Scientist: A phenylalanine with arginines close by marks this site on a MarR family transcriptional regulator from Secundilactobacillus similis.

The target sequence is MSTQDLGHLIQVLNRHIFRYFVKVGDQLGISSMEVVFLNFFFENATQPIYQTDLERTFNIRSSTATTNVKLMVKKGLIKQIEDADDKRRKVLQPTDKALKLKEPLTAAQRQLERELTQDLSPVQREDFQQFLMAAIHLNYSYLSKKSSVFMFFKN

The starting minibinder is PNENISEEQFQKIVDEIREELEEKGLMASDLVAMEYASRQFKQRVAPLGAFSDELQDELFDALGL

Predicted structure:
């Protein structure tokens, strides 16, 4: 892959973002995975969140999600609550311990966004956002559908 | 690699981490694989005084991350 290709540049950018969240996690005494999951919980606090939402959002296997959820429960960062509407599932929620991390985690995420976008005009930012959203939706929409025939009918 | 780790030492650690990722089924998600690999690599190379972002990039290159 050429060092000028957009795919390569995105991969390199992802490594820099990863290292940023490792440093954030180090300052807060949590892993980079826990930073990412907690930010997801904070951003989606108005609706019940299940393990399958983590699996889908982060493209991880069920066994991997289970391992990380159990670790976060053990560390007191999240809790599992019986779903009143479906007893076969547990709702995942941040604990009071994790809520104390909300403000520094939110600040770190906003700082990253500012640094990524500070040199972009409003038009450039909108165009780049649309490019990324289209690329992400093409890949995950196609793979997450129960039938790949859906992709053919969209054309 | 660098002055504190030979190519042979580096490749041995990479091979160990690759095998661990495969055994644990962690390669399906780049986020998960990068977290595991980064943590395990740092634990093994920090005692040698060898850890750097550049060496971590070499690790990620070797693992396809």
């Amino acid at each position: 892959m050429s060092t000028q290709d957009l795919g390569h540049l995105i991969q390199v950018l992802n490594r820099h973002i990863f290292r940023y969240f490792v440093k954030v996690g180090d300052q807060l005494g949590i892993s980079s995975m826990e930073v990412v999951f907690l930010n997801f919980f904070f951003e989606n606090a108005t609706q019940p969140i299940y393990q399958t939402d983590l699996e889908r959002t982060f493209n991880i296997r069920s066994s991997t999600a289970t391992t990380n959820v159990k670790l976060m429960v053990k560390k007191g960062l999240i809790k599992q609550i019986e779903d009143a509407d479906d007893k076969r599932r547990k709702v995942l929620q941040p604990t009071d311990k994790a809520l104390k991390l909300k403000e520094p985690l939110t600040a770190a995420q906003r700082q990253l966004e500012r640094e990524l976008t500070q040199d972009l005009s409003p038009v450039q930012r909108e165009d780049f956002q649309q490019f990324l959203m289209a690329a992400i939706h093409l890949n995950y929409s196609y793979l997450s559908k129960k039938s790949s025939v859906f992709m053919f009918f969209k054309n | 690699p660098n002055e504190n780790i030979s190519e042979e030492q580096f490749q041995k650690i990479v091979d160990e981490i690759r095998e661990e990722l495969e055994e644990k089924g962690l390669m399906a998600s780049d986020l998960v694989a990068m977290e595991y690999a980064s943590r395990q690599f740092k634990q093994r190379v920090a005692p040698l005084g060898a850890f750097s972002d550049e060496l971590q990039d070499e690790l990620f290159d070797a693992l396809g991350l």

How do they meet?

Colleague: The structures and binding effects are all computed, not measured, and may be mistaken. That phenylalanine, target F18, touches binder M34, S38 and F60. Target R15 and R19 form salt bridges with binder D61 and D57, respectively, while binder L31, V32 and E35 gather around target M33.

Scientist: Does binding get worse or better with the binder replacements F to R at position 60 and D to E at position 61?

Colleague: Much worse, by prediction. Binder F60 lies against target R15 and F18, so arginine there may repel R15, although the longer acid at 61 could also contribute.

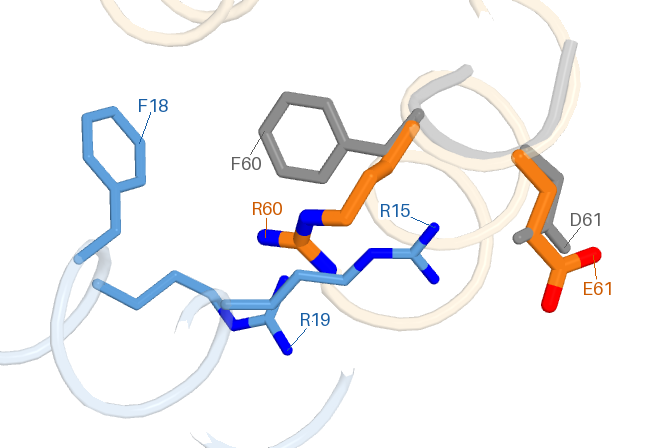
F60R and D61E overlaid on the parent pose near target R15, F18 and R19, with old side chains gray, new ones orange and target residues blue. Only one of the repeated predictions is pictured each time, with dashes for its possible hydrogen bonds; the text counts only contacts that most of the models share.

Scientist: How does L to E at position 31, with E to Q at position 35, compare with the parent sequence?

Colleague: Its predicted affinity falls short. No reliable pose emerges, but a charge plausibly suits the nonpolar target M33 and V36 less than leucine does.

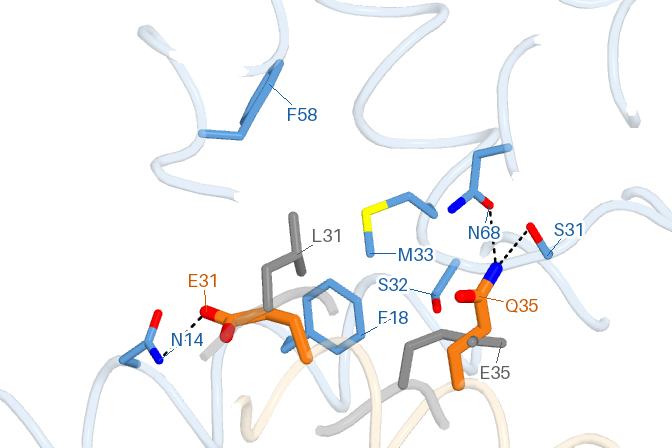
L31E and E35Q near target F18, S32 and M33.

Scientist: Is F to Y at position 60, with L to A at position 65, an improvement or a regression?

Colleague: A large predicted regression. Binder L65 bonds to target Q11 through backbone, which alanine could preserve, so I suspect tyrosine's added hydroxyl, though there is no dependable structure to check.

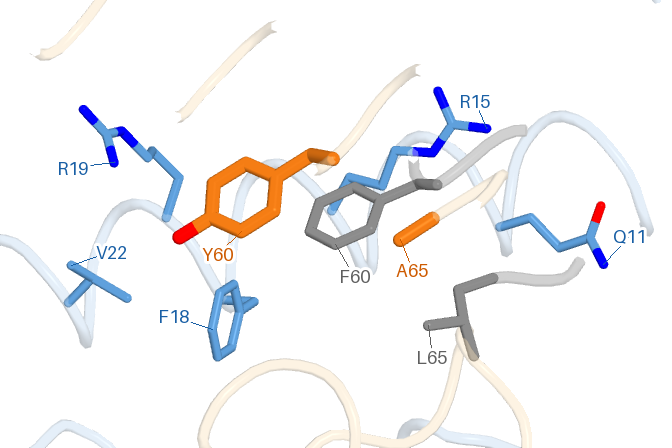
F60Y and L65A near target Q11, R15 and F18.

Scientist: S to F at position 38 and L to Q at position 65: good idea or bad?

Colleague: Bad; predicted binding drops sharply, leaving the placement uncertain. The binder's small S38 sits against target F18, where a ring may not fit.

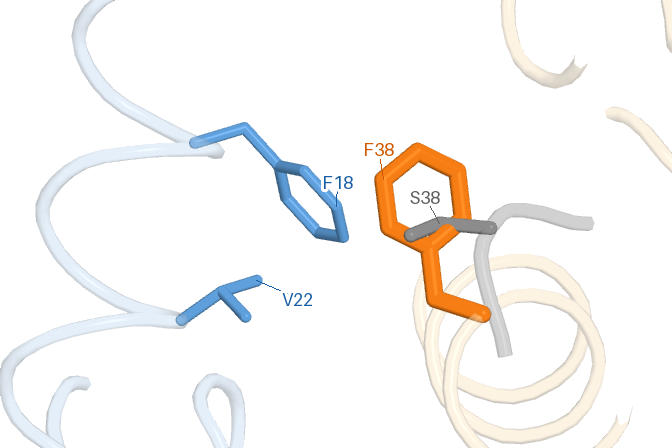
S38F near target F18 and V22.

Scientist: Is binding worse or better with E to S at position 35 and L to Q at position 65?

Colleague: Far worse, the prediction says. Serine may lose the contact that binder E35 makes with target M33, but without a settled pose the cause stays open.

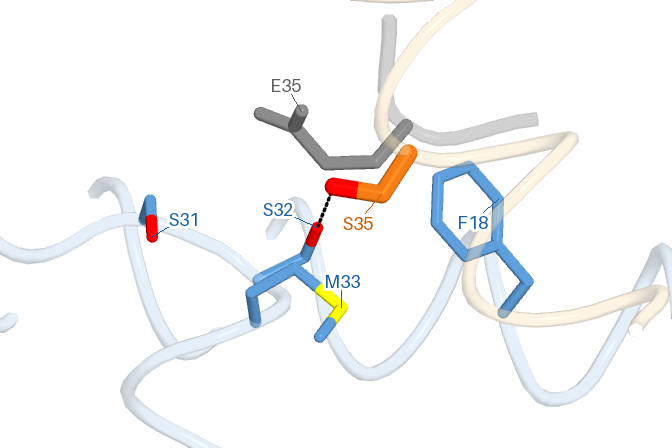
E35S near target F18, S32 and M33.

Scientist: How does V to L at position 32, plus E to D at position 35, measure up?

Colleague: It is expected to trail the parent sequence. Binder V32 nestles among target M33, I60 and T64. Enlarging it while shortening the nearby acid could spoil that fit, though the new contacts are unresolved.

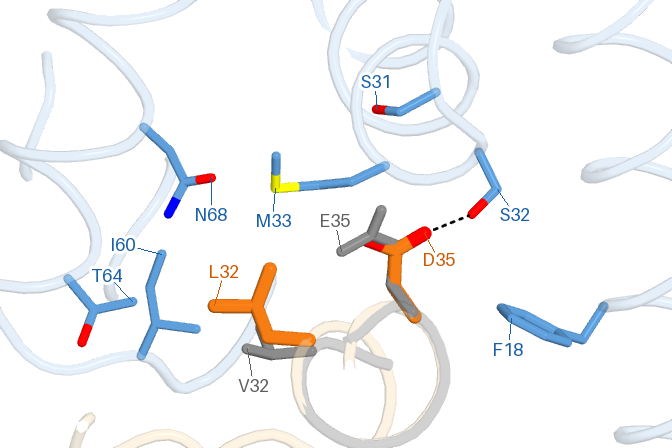
V32L and E35D near target M33, I60 and T64.

Scientist: Is A to N at position 28, with Q to E at position 56, a step forward or back?

Colleague: A large step forward in predicted binding, and this becomes the parent sequence. Binder A28 only grazes target N59, whereas N28 makes a backbone hydrogen bond to it. At 56, a hydrogen bond to target R19 becomes a salt bridge, and binder D57 gains a bridge to target R15. Charge matching probably helps, but the replacements aren't separated.

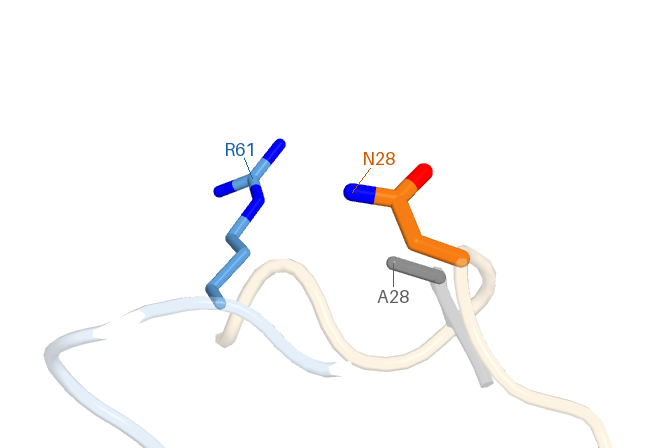
A28N near target R61.

Scientist: S to N at position 29 and E to P at position 35: good or bad for binding?

Colleague: Bad; modelled affinity drops. Binder N29 adds a bond to the backbone of target T57, and proline contacts target F18, S32 and M33. However, the binder shifts, and its L31 leaves target M33 and V36. Proline may distort the second helix.

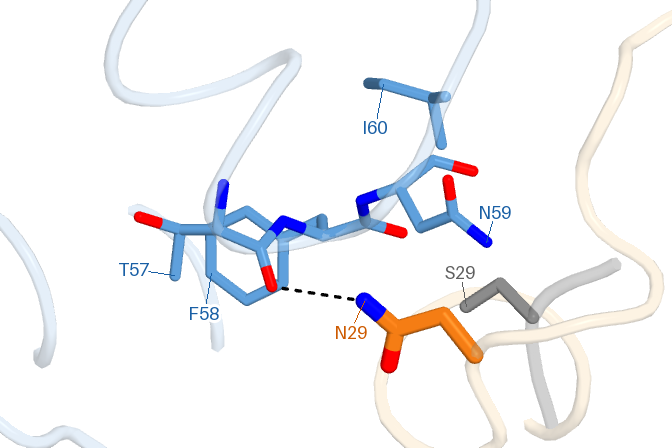
S29N near target T57, F58 and N59.

Scientist: Do L to Q at position 31 and E to A at position 35 make binding worse or better?

Colleague: Most likely neither, as computed. Binder Q31 keeps target V36 but loses M33, which the new alanine picks up. These and other exchanges may cancel out, and the parent sequence stays.

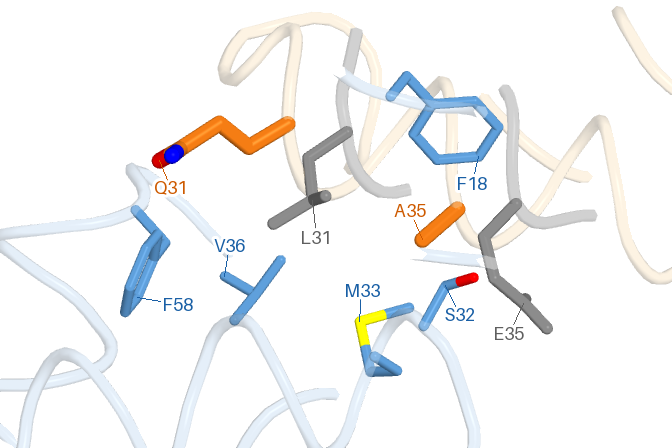
L31Q and E35A near target S32, M33 and V36.

Scientist: How does the design with L to F at position 31 and L to Q at position 65 compare?

Colleague: It outperforms the parent sequence in predicted affinity and takes its place. Leucine at 31 touches target M33 and V36; the ring reaches F18, S32 and V36, suggesting useful aromatic packing. Binder Q65 retains the backbone bond to target Q11.

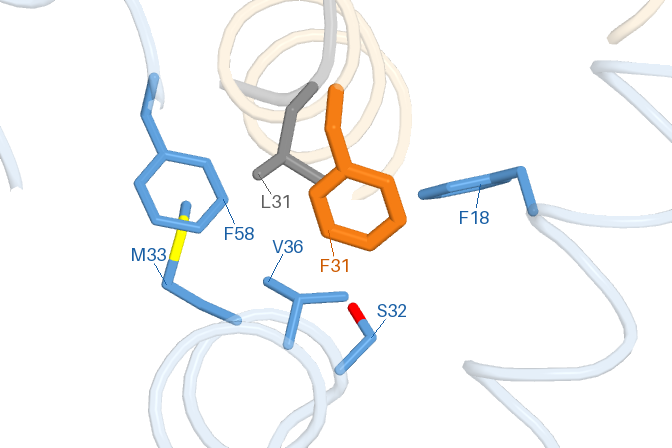
L31F near target F18, S32 and V36.

Scientist: Improvement or regression with V to M at position 32 and E to V at position 35?

Colleague: A large computed regression. Methionine loses valine's contact with target F58. At 35, glutamate rests on target F18 and M33, while valine merely brushes F18 and S32. Both losses may loosen the packing.

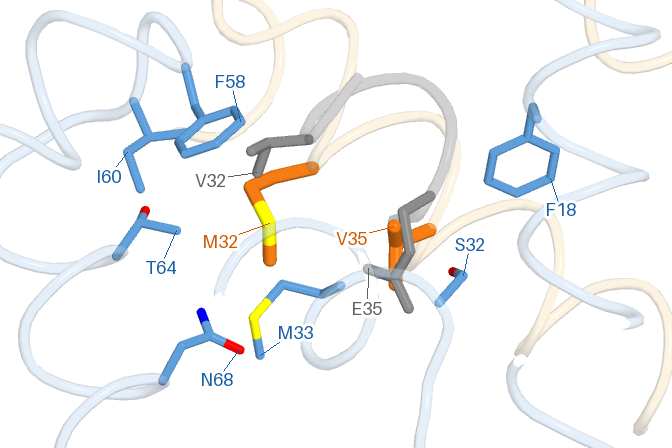
V32M and E35V near target F18, M33 and F58.

Scientist: M to D at position 34 and E to L at position 35: good idea or bad?

Colleague: Bad; expected binding falls steeply, with no trustworthy pose. Binder M34 covers target F18, and a short, charged aspartate is probably a poor partner for that ring.

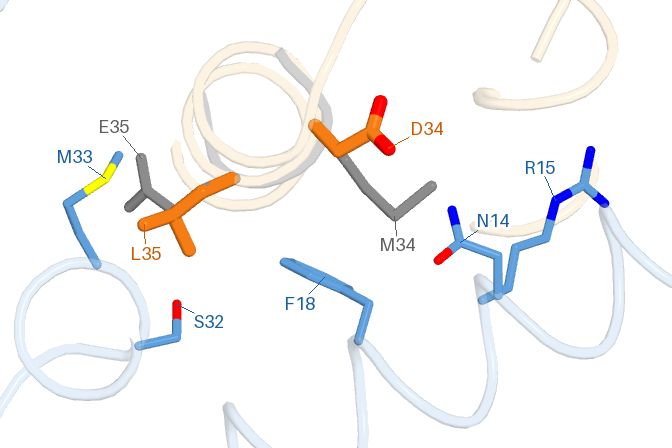
M34D and E35L overlaid on the parent pose near target R15, F18 and M33.

Scientist: Does binding weaken or strengthen with F to H at position 60 and Q to K at position 65?

Colleague: It is predicted to weaken greatly. The new arrangement is unclear, but histidine offers target R15 and F18 a smaller, more polar ring, and lysine adds positive charge near an already basic helix.

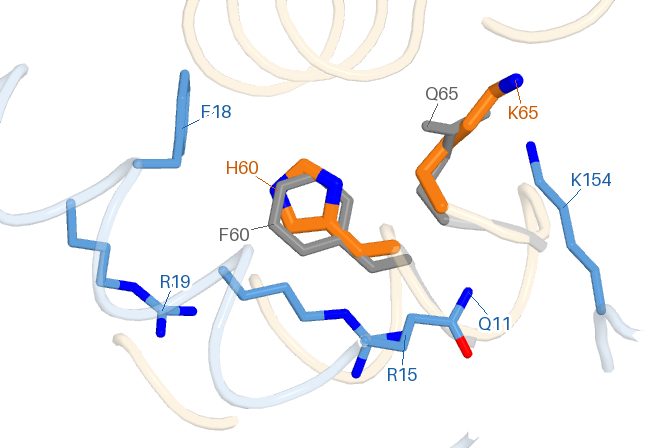
F60H and Q65K near target Q11, R15 and F18.

Scientist: Where does M to F at position 27, with M to A at position 34, stand against the parent sequence?

Colleague: Far below it in modelled affinity, with no clear docking position. Binder M27 has no consistent target contact, so trimming the side chain at 34 away from target F18 seems the likelier cause.

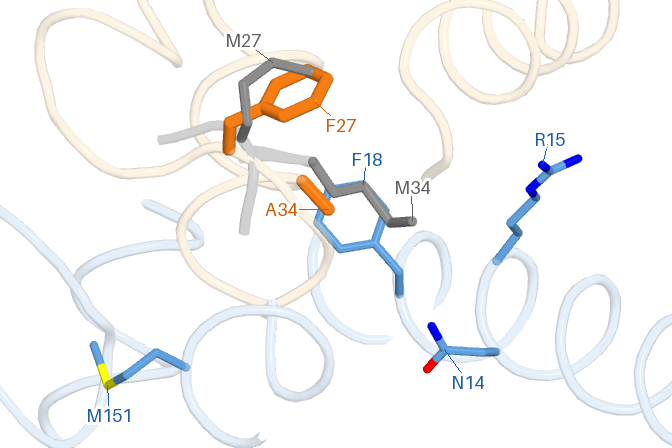
M34A and M27F with target N14, R15 and F18.

Scientist: Is S to N at position 29, with Q to L at position 65, an improvement or a regression?

Colleague: A predicted improvement, and the new parent sequence. Serine bonds to the backbone of target N59; asparagine bonds to that of F58 and also lies against that residue. Binder F31 gains target F21 and M33, while the restored leucine keeps the backbone bond to target Q11. A closer loop fit may explain the gain.

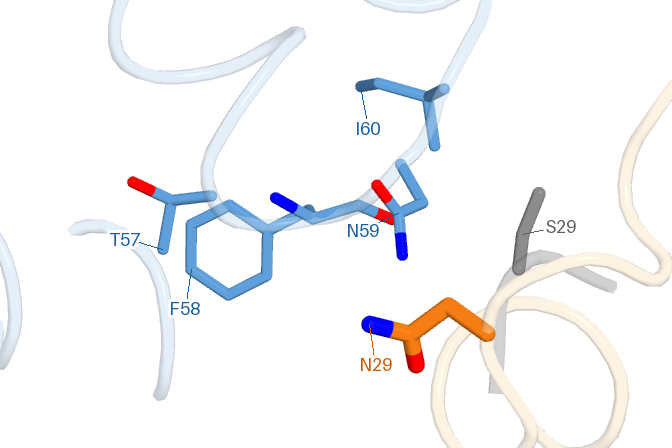
S29N near target F58, N59 and I60.

Scientist: F to L at position 31 and E to D at position 35: good move or bad?

Colleague: Bad; computed affinity drops a long way. Leucine loses the ring's contacts with target F21 and S32, and binder V32 loses target I60. Aspartate's new hydrogen bond to target S32 apparently cannot compensate.

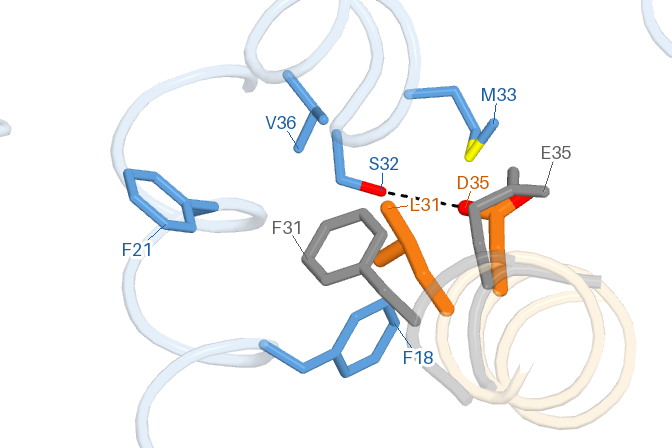
F31L and E35D near target F18, F21 and S32.

Scientist: Is binding worse or better with N to G at position 28 and D to F at position 53?

Colleague: Worse, by prediction. Glycine trades packing against target N59 for a backbone bond. Phenylalanine still touches target R19 but gives up aspartate's salt bridge and backbone bond, a plausible cost, and binder F60 loses target F18.

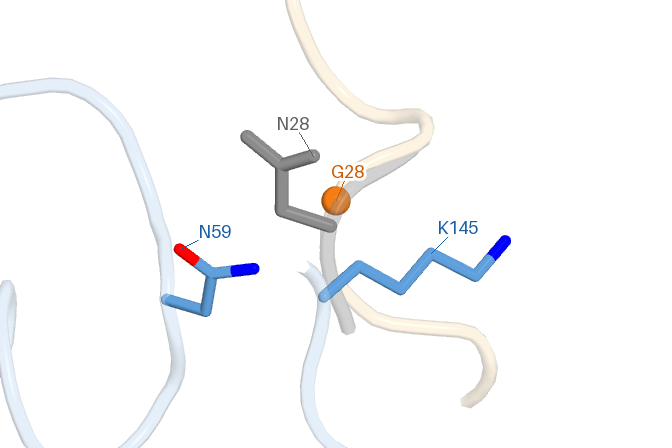
N28G near target N59 and K145.

Scientist: Which design comes out best overall?

Colleague: The one carrying A to N at position 28, S to N at position 29, L to F at position 31 and Q to E at position 56. It is predicted to bind far better than the start, with a confidently modelled interface.

Its sequence is PNENISEEQFQKIVDEIREELEEKGLMNNDFVAMEYASRQFKQRVAPLGAFSDELEDELFDALGL

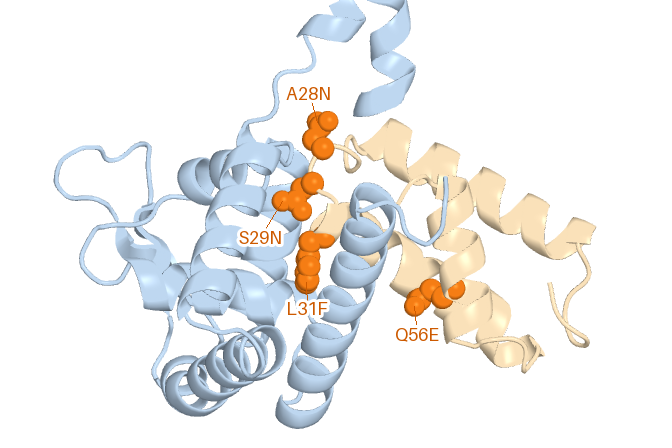
The final complex, with the target pale blue, the binder pale orange and side chains that differ from the start as orange spheres.

Scientist: What does this target want from a binder?

Colleague: The replacements come in pairs, so individual preferences are inferences. On the binder's second helix, the predictions favor an aromatic ring at 31, valine at 32, methionine at 34 and a small residue at 38, covering the surface around target F18 and M33. Glutamate stays at 35, though alanine appears tolerable in one pairing.

They also favor loop asparagines at binder 28 and 29 against target N59 and F58. On the third helix, acids at 53, 56, 57 and 61 meet target R15 and R19, with phenylalanine at 60 against R15 and F18. They argue against more polar residues at binder 60, short ones at 34, extra bulk at 32 or 38, proline at 35, and giving up the acid at 53.